User: What surface does this antibody Fv cover on the divalent-cation tolerance protein CutA from an Opitutae bacterium?

Target: MNSKILIGWTTLPSEKEALDLARGMVEDRLAACAQVDGPVQSTFRWKGIVDNAEEWRLVAKFHKDKGKALEQWLSENHPYDEPQWIAVEADLVSASYANWVSEEAGEDND

Starting design: VH: EVQLVESGGGLVQPGGSLRLSCAASEFTISKDFMSWVRQAPGKGLEWVSVIIISGTTLYADSVKGRFTISRDNSKNTLYLQMNSLRAEDTGVYYCARQKPPSRIYWGQGTLVTVSS VL: DIQMTQSPSSLSASVGDRVTITCQASQDIGKDLNWYQQKPGKAPKLLIFDATNLETGVPSRFSASGSGTDFTFTISSLQPEDIATYYCHQDYIYPQTFGQGTRLEIK

Here is the predicted structure of the unmutated complex.
């Protein structure tokens, strides 16, 4: 029911920046795993205009106890001034995967 | 430090043409809205044109059909091609970067004088 | 198009005075209003963005308020280096438009 394992999404303007961010959050033990996917075509409205941009999606798996630290880290390291960041808690996680996430980037015991 | 450097201004006869350049550094111009804004001598500021991330362009009514905004991403440079120039086009032309969500950065400007 | 009406067009004040400049938009623009300082022969410098937020490095004597159609820019204690023309700018929708400017001088 409460896995405490979160999945979070953000987008980056280039594959290199996405890979750099993914590396950083795993090295700092804020996430156990980060996957980079793309390119994706983002459609958005800004300044009264619907625009499109090619972006790269980053998907992070992390423990809930690291959620605030990761959000703060993203605000400091993300190339956008106001990056999107959305996360959900997983309803089902295999026990071995949940243990691995906790070991690699678990609650503030590191 | 200066991120935007305009060039290409000068004296031109009415009906003539001029191409302005804006060299950008320390950011990628194709990832932001890039604009030209002008200021006639002793007057206020007037937005001229924008190129958005997708490459769509918009123009002020006063220049539509005569001016063309473009960019060369390999040179990280914004351009304004100005054709059929008129005396009222005289002014300082600024390159502007609109960084989401709200920051705007300006170059130092280049003077265009349209006079007989 | 959105017209920006800026008042006053010129203003003389003494060092230390409180200076107030207003800007009115012809329609609701939320907080999509910026304030610029322009000194003679120089490019405009961003002071305030999103109606109320001070840009990095801008002295705290500068402030601004408002939303919707009515906006106010204030210098709490005028300094000699504040001699400039000040502009409001809406970046809500294209064409983006500017106020006509306020020329500020020291008595």
């Amino acid at each position: 029911m409460n896995s405490k394992i979160l999945i979070g999404w953000t987008t980056l303007p280039s594959e290199k920046e996405a890979l750099d961010l993914a590396r950083g959050m795993v090295e700092d033990r804020l996430a156990a795993c980060a996957q980079v996917d793309g390119p994706v075509q983002s459609t958005f409205r800004w300044k009264g205009i619907v625009d499109n941009a090619e972006e790269w999606r980053l998907v992070a798996k992390f423990h809930k106890d690291k959620g605030k630290a990761l959000e703060q880290w993203l605000s400091e390291n993300h190339p956008y001034d106001e990056p999107q960041w959305i996360a959900v808690e997983a309803d089902l996680v295999s026990a071995s995967y949940a243990n691995w996430v906790s070991e690699e980037a678990g609650e503030d015991n590191d | 430090e200066v991120q935007l450097v305009e060039s290409g201004g000068g004296l031109v006869q009415p009906g003539g043409s001029l191409r302005l350049s804006c060299a950008a550094s320390e950011f990628t111009i194709s990832k932001d809205f890039m604009s030209w804004v002008r200021q006639a001598p002793g007057k206020g500021l007037e937005w001229v044109s924008v190129i958005i991330i997708s490459g769509t362009t918009l123009y002020a009514d006063s220049v539509k059909g005569r001016f063309t905004i473009s960019r060369d991403n390999s040179k990280n440079t914004l351009y304004l091609q100005m054709n059929s120039l008129r005396a009222e086009d005289t002014g300082v032309y600024y390159c502007a970067r609109q960084k989401p969500p709200s920051r705007i950065y300006w170059g130092q400007g280049t003077l265009v004088t349209v006079s007989s | 198009d959105i017209q920006m009406t800026q008042s006053p067009s010129s203003l003389s004040a003494s060092v230390g005075d409180r200076v107030t400049i207003t800007c009115q938009a012809s329609q609701d623009i939320g907080k999509d209003l910026n304030w610029y300082q322009q000194k003679p022969g120089k490019a405009p410098k961003l002071l305030i963005f999103d109606a109320t937020n001070l840009e990095t490095g801008v002295p705290s004597r500068f402030s601004a308020s408002g939303s919707g159609t009515d906006f106010t820019f204030t210098i709490s204690s005028l300094q000699p280096e504040d001699i400039a023309t000040y502009y409001c700018h809406q970046d809500y929708i294209y064409p983006q438009t500017f106020g006509q400017g306020t020329r500020l001088e020291i008595k």

Expert: It covers strands bearing Trp46, Ile49 and Asp51, and loops bearing Lys47, Asp81 and Glu82. All structures and binding changes here are computed predictions rather than observations. Numbering is sequential along each chain; binder residues are marked VH or VL, and unmarked residues are the target's.

User: What does VH Gln98Arg + Pro100Leu + Pro101Tyr do?

Expert: It is predicted to stabilize the complex and becomes the best design so far. In CDR-H3, VH Pro100 touched only Trp46; VH Leu100 and VH Tyr101 each pack against Phe44, Trp46 and Tyr80. The VH 101 backbone trades a hydrogen bond to Trp46 for bonds to the Asp81 and Glu82 backbone. Covering the aromatic patch plausibly outweighs VH Lys99's lost salt bridge to Asp81, though no single edit can be credited.

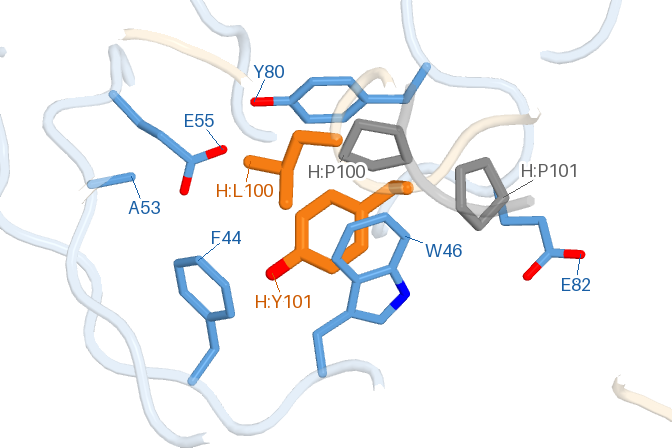
VH Pro100Leu + Pro101Tyr near Phe44, Trp46 and Tyr80, old binder overlaid on the new pose, with old side chains gray, new orange and target blue. These views use one predicted model apiece and draw its polar contacts as dashes; only those that persist from model to model count as bonds in the text.

User: And VH Tyr101Met + Ser102Val + Arg103Lys?

Expert: These are predicted to destabilize the complex greatly. The replaced residues held the aromatic patch, Asp81 and Glu82. Their replacements cannot be placed reliably, so the cause is uncertain.

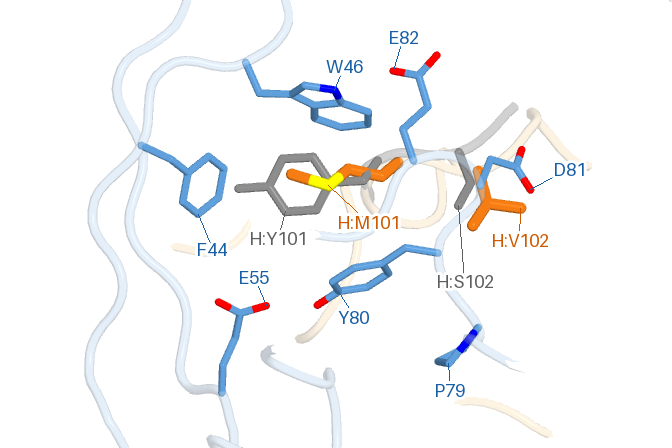
VH Tyr101Met + Ser102Val near Tyr80, Asp81 and Glu82.

User: What about VH Ile52Val + Tyr101Val?

Expert: The pair is predicted to destabilize the complex. VH Val52 still meets Ile49 and Asp51, but VH Val101 touches only Glu82. Its lost aromatic packing and backbone bonds are the likelier cause.

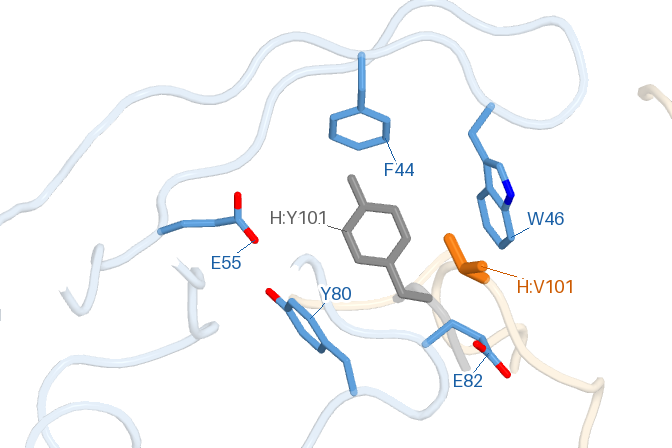
VH Tyr101Val near Phe44, Trp46, Tyr80 and Glu82.

User: How does VH Phe33Tyr + Lys99Pro fare?

Expert: It is predicted to stabilize the complex, and both edits carry forward. In CDR-H1, VH Tyr33 keeps a ring against Trp46 and adds packing and a hydrogen bond with Asp51, a natural partner for a hydroxyl. VH Pro99 gives up a bond to Pro79's backbone and only grazes Trp46, but may stiffen the loop. Either edit could be responsible.

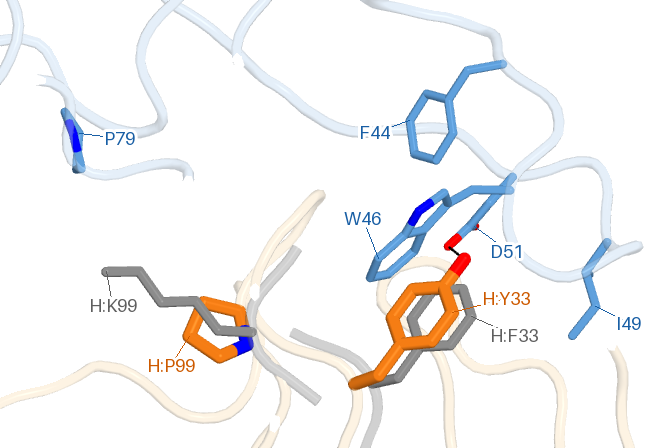
VH Phe33Tyr + Lys99Pro near Trp46, Asp51 and Pro79.

User: What of VH Tyr33Trp + Leu100Pro + Tyr101Pro?

Expert: Together they are predicted to destabilize the complex. VH Trp33 additionally reaches Lys47 and Ile49, but VH Pro100 loses Tyr80, and VH Pro101 loses Phe44 and both backbone bonds. Proline lacks an amide hydrogen, which may hinder that pairing.

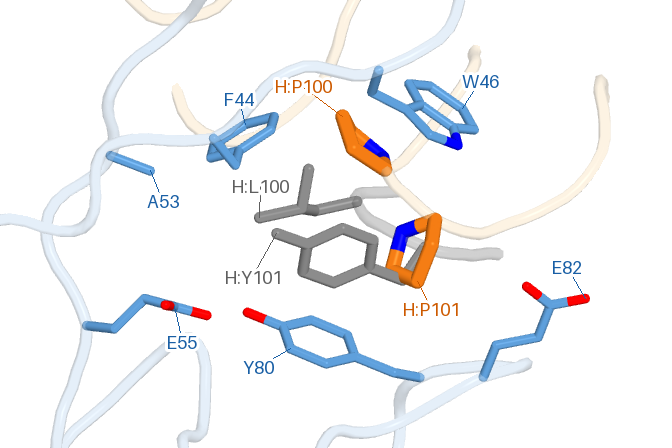
VH Leu100Pro + Tyr101Pro near Phe44, Trp46 and Tyr80.

User: And VH Asp32Ala + Pro99Glu + Leu100Pro?

Expert: Strong destabilization is predicted. VH Pro100 again misses Tyr80, while VH Tyr101 loses Trp46 and VH Ser102 loses Asp81, suggesting a shifted loop. VH 32 and VH 99 make little or no contact before or after, but could contribute indirectly.

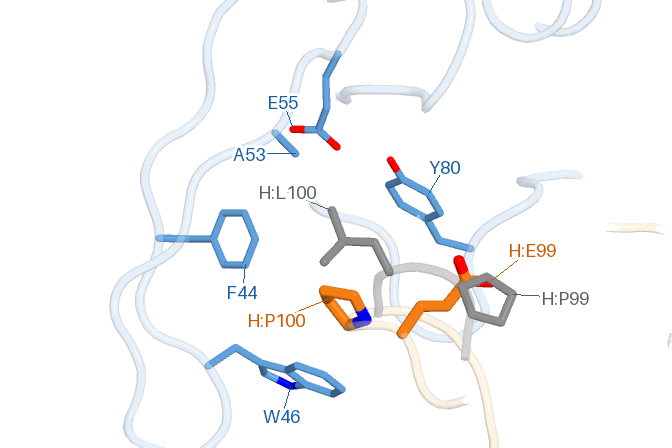
VH Pro99Glu + Leu100Pro near Phe44, Trp46 and Tyr80.

User: What happens with VH Tyr101Trp + VL Asp91Phe?

Expert: This design is predicted to destabilize the complex. VH Trp101 keeps tyrosine's contacts, whereas VL Phe91, in CDR-L3, merely rests against Lys47, without aspartate's salt bridge and backbone hydrogen bond. Losing that charge partner probably hurts, though the edits are not separated.

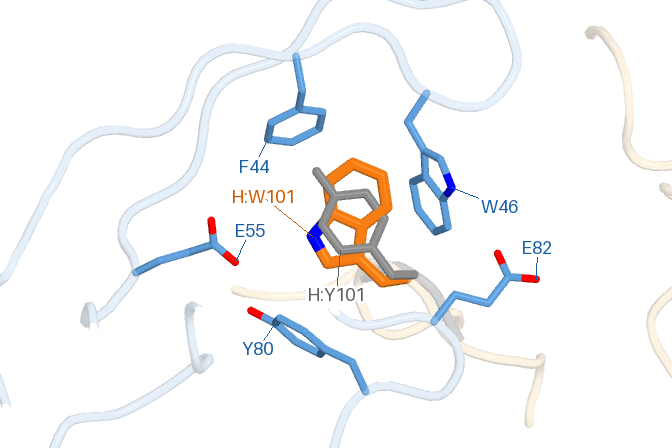
VH Tyr101Trp near Phe44, Trp46 and Tyr80.

User: And VH Thr28Pro?

Expert: Predicted stability is about the same, and the edit is not kept. Neither residue at this CDR-H1 position steadily touches the target.

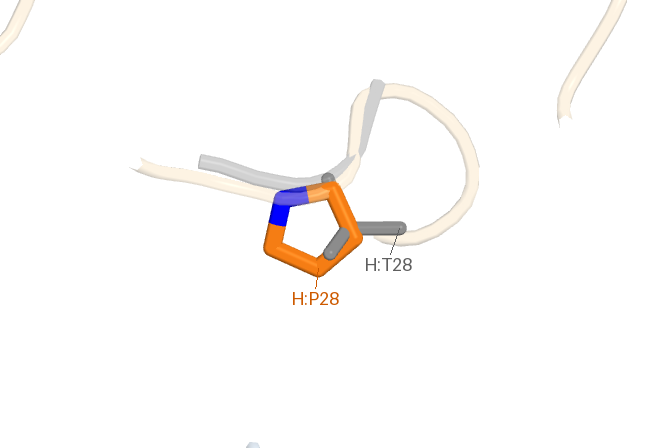
VH Thr28Pro, with no target residue close enough to draw.

User: What about VH Arg98Phe + VL Phe49Lys?

Expert: The prediction is a destabilized complex. VH Arg98 lay against Trp46, but phenylalanine finds no lasting contact, and VH Tyr101 loses Trp46 and its Glu82 bond. Framework position VL 49 only brushes Asp81 either way. The arginine may help seat CDR-H3.

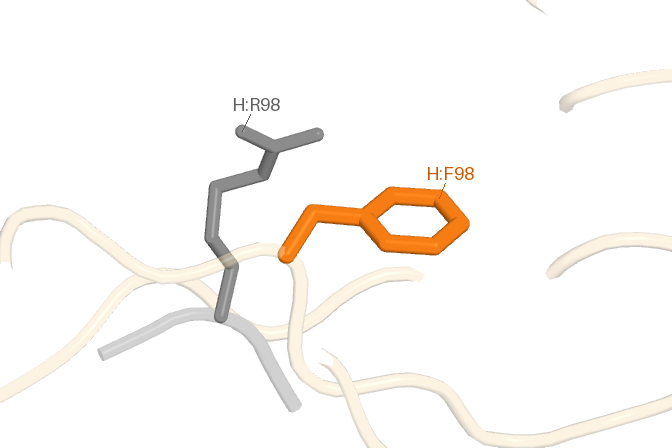
VH Arg98Phe, old binder overlaid on the new pose, with no target residue close enough to draw.

User: How about VL Tyr92Ala?

Expert: It is predicted to leave stability essentially unchanged and is not adopted. Both side chains only skim Lys47 and Gly48, so the ring seems dispensable.

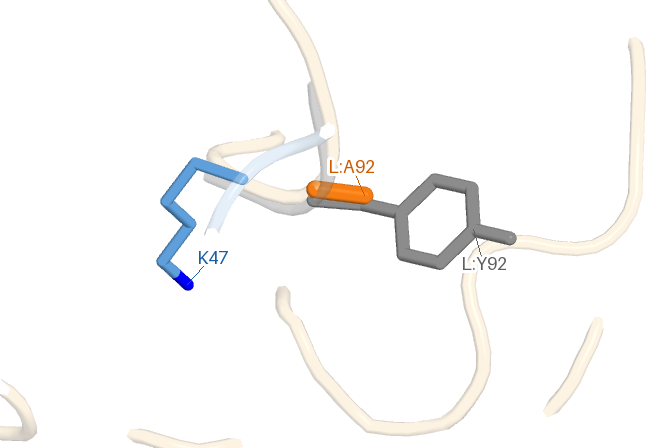
VL Tyr92Ala near Lys47.

User: And VH Ser54Gly + Leu100Phe + Tyr101Leu?

Expert: The combination is predicted to destabilize the complex. In CDR-H2, VH Gly54 keeps its backbone bond to Asp51 but lacks the hydroxyl that made another. VH Phe100 retains all three aromatic partners, while VH Leu101 loses Phe44. Either loss could matter.

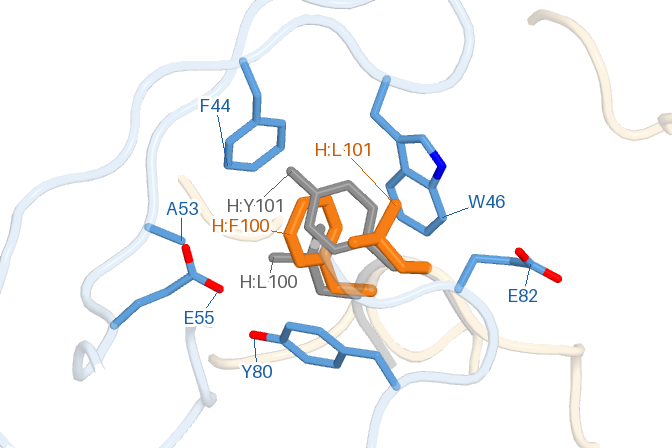
VH Leu100Phe + Tyr101Leu near Phe44, Trp46 and Tyr80.

User: What does VH Leu100Met + Tyr101Ile do?

Expert: It is predicted to destabilize the complex severely. VH Met100 loses Tyr80. VH Ile101 touches Tyr80, Asp81 and Glu82 but gives up Phe44, Trp46 and its backbone bonds; VH Ser102 and VH Arg103 also lose hydrogen bonds to Asp81. As with valine, a beta-branched side chain seems ill suited to VH 101.

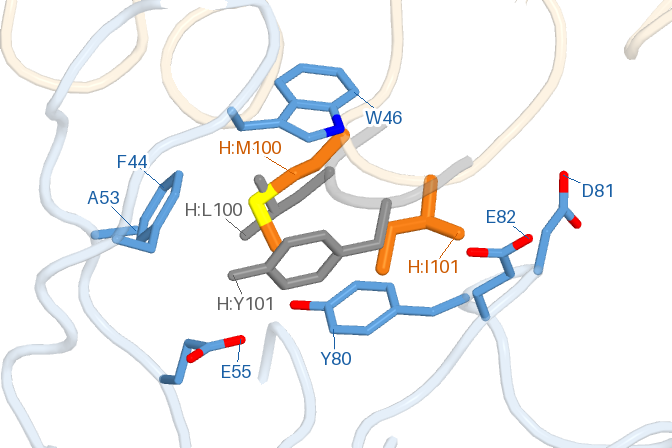
VH Leu100Met + Tyr101Ile near Phe44, Trp46, Tyr80 and Asp81.

User: And VH Ser102Met?

Expert: Little change in stability is predicted, so serine stays. Methionine trades serine's hydrogen bond and packing with Asp81 for contact with Pro79 and Tyr80. This nonpolar contact may also offset VH Leu100 losing Tyr80 and VH Tyr101 losing its Glu82 bond.

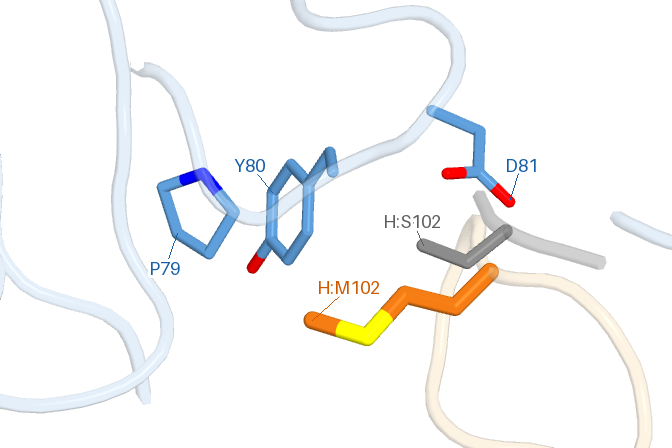
VH Ser102Met near Pro79, Tyr80 and Asp81.

User: What about VH Asp32Glu?

Expert: This edit is predicted to stabilize the complex and joins the best design so far. The CDR-H1 side chain lengthens and keeps its charge, but neither version steadily touches the target, so contacts do not explain the gain.

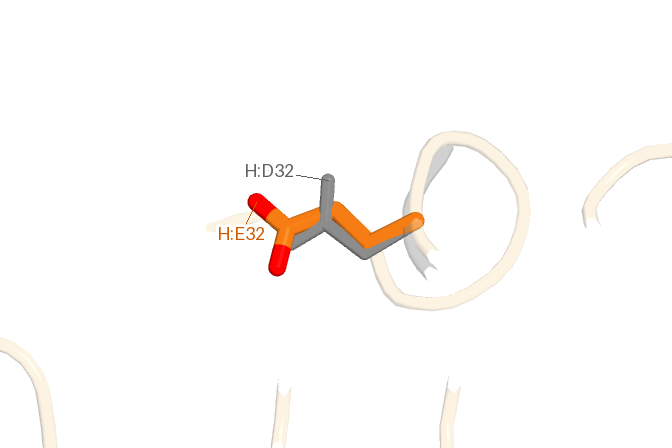
VH Asp32Glu, with no target residue close enough to draw.

User: How does VH Tyr33Val + Ile53His + Pro99Leu fare?

Expert: A large destabilization is predicted. VH His53 adds a hydrogen bond to Asp51, and VH Leu99 reaches Pro13, Pro79 and Tyr80. However, VH Val33 loses Asp51 and scarcely reaches Trp46, and VH Tyr101 loses Phe44. The added contacts apparently cannot make up for the missing ring or any change in loop shape.

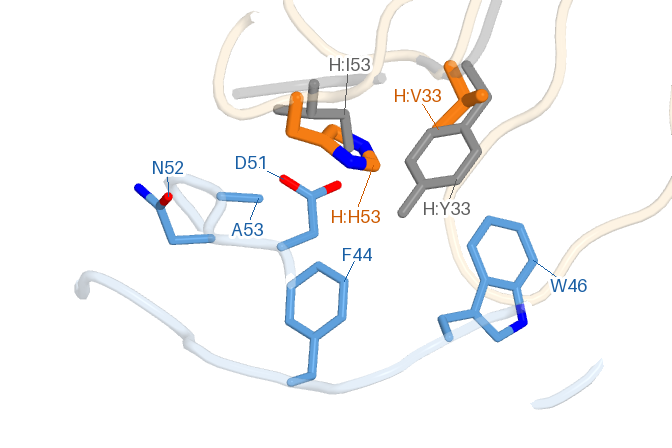
VH Tyr33Val + Ile53His near Trp46, Asp51 and Ala53.

User: And VH Arg98Glu + VL Asp91Lys?

Expert: Swapping these charges is predicted to destabilize the complex. VH Glu98 replaces a like-charge approach to Lys47 with a salt bridge, but leaves Trp46. VL Lys91 hardly touches Lys47, and the salt bridges from VL Asp91 and VL Asp32 disappear, probably costing more than the new one returns.

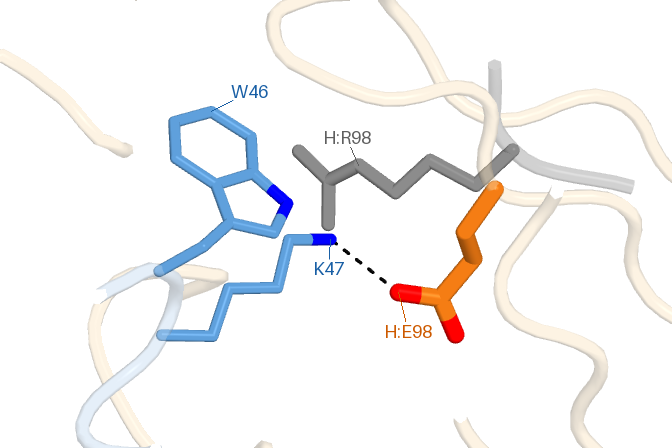
VH Arg98Glu near Trp46 and Lys47.

User: Which design is best overall?

Expert: The one carrying VH Asp32Glu + Phe33Tyr + Gln98Arg + Lys99Pro + Pro100Leu + Pro101Tyr. These edits are predicted to stabilize the complex greatly relative to the start, with a confidently modelled interface.

Final design: VH: EVQLVESGGGLVQPGGSLRLSCAASEFTISKEYMSWVRQAPGKGLEWVSVIIISGTTLYADSVKGRFTISRDNSKNTLYLQMNSLRAEDTGVYYCARRPLYSRIYWGQGTLVTVSS VL: DIQMTQSPSSLSASVGDRVTITCQASQDIGKDLNWYQQKPGKAPKLLIFDATNLETGVPSRFSASGSGTDFTFTISSLQPEDIATYYCHQDYIYPQTFGQGTRLEIK

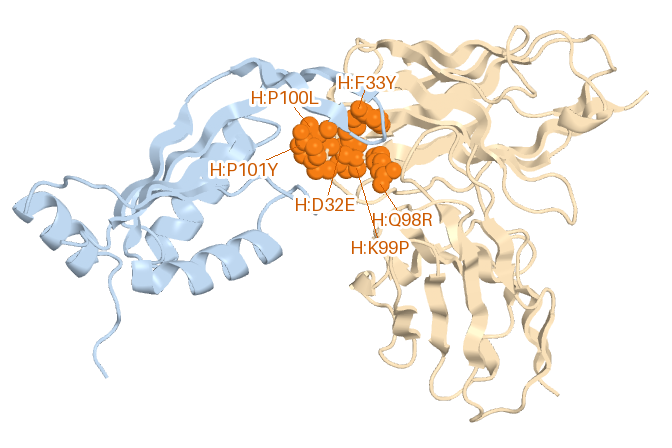
The final complex, target pale blue and binder pale orange, with side chains that differ from the start as orange spheres.

User: What does this target want from a binder?

Expert: The predictions favor covering Phe44, Trp46 and Tyr80 with leucine at VH 100 and an aromatic ring at VH 101, whose backbone pairs with Asp81 and Glu82. VH Tyr33 and VH Arg98 add packing against Trp46, while nonpolar VH Ile52, VH Leu58 and the ring of VL Tyr94 cover Ile49.

Around that core, they favor hydrogen bonds to Asp51 from the VH Tyr33 and VH Ser54 hydroxyls and the CDR-H2 backbone, acidic VL Asp32 and VL Asp91 facing Lys47, and basic VH Arg103 facing Asp81. VH Glu32 is favored for unclear reasons, and VH 28, VH 102 and VL 92 each tolerate the one edit tried.

They disfavor designs with nonaromatic residues at VH 101, proline at VH 100, a small residue at VH 33, or no acid at VL 91. Those warnings come from combined edits, so each remains an inference.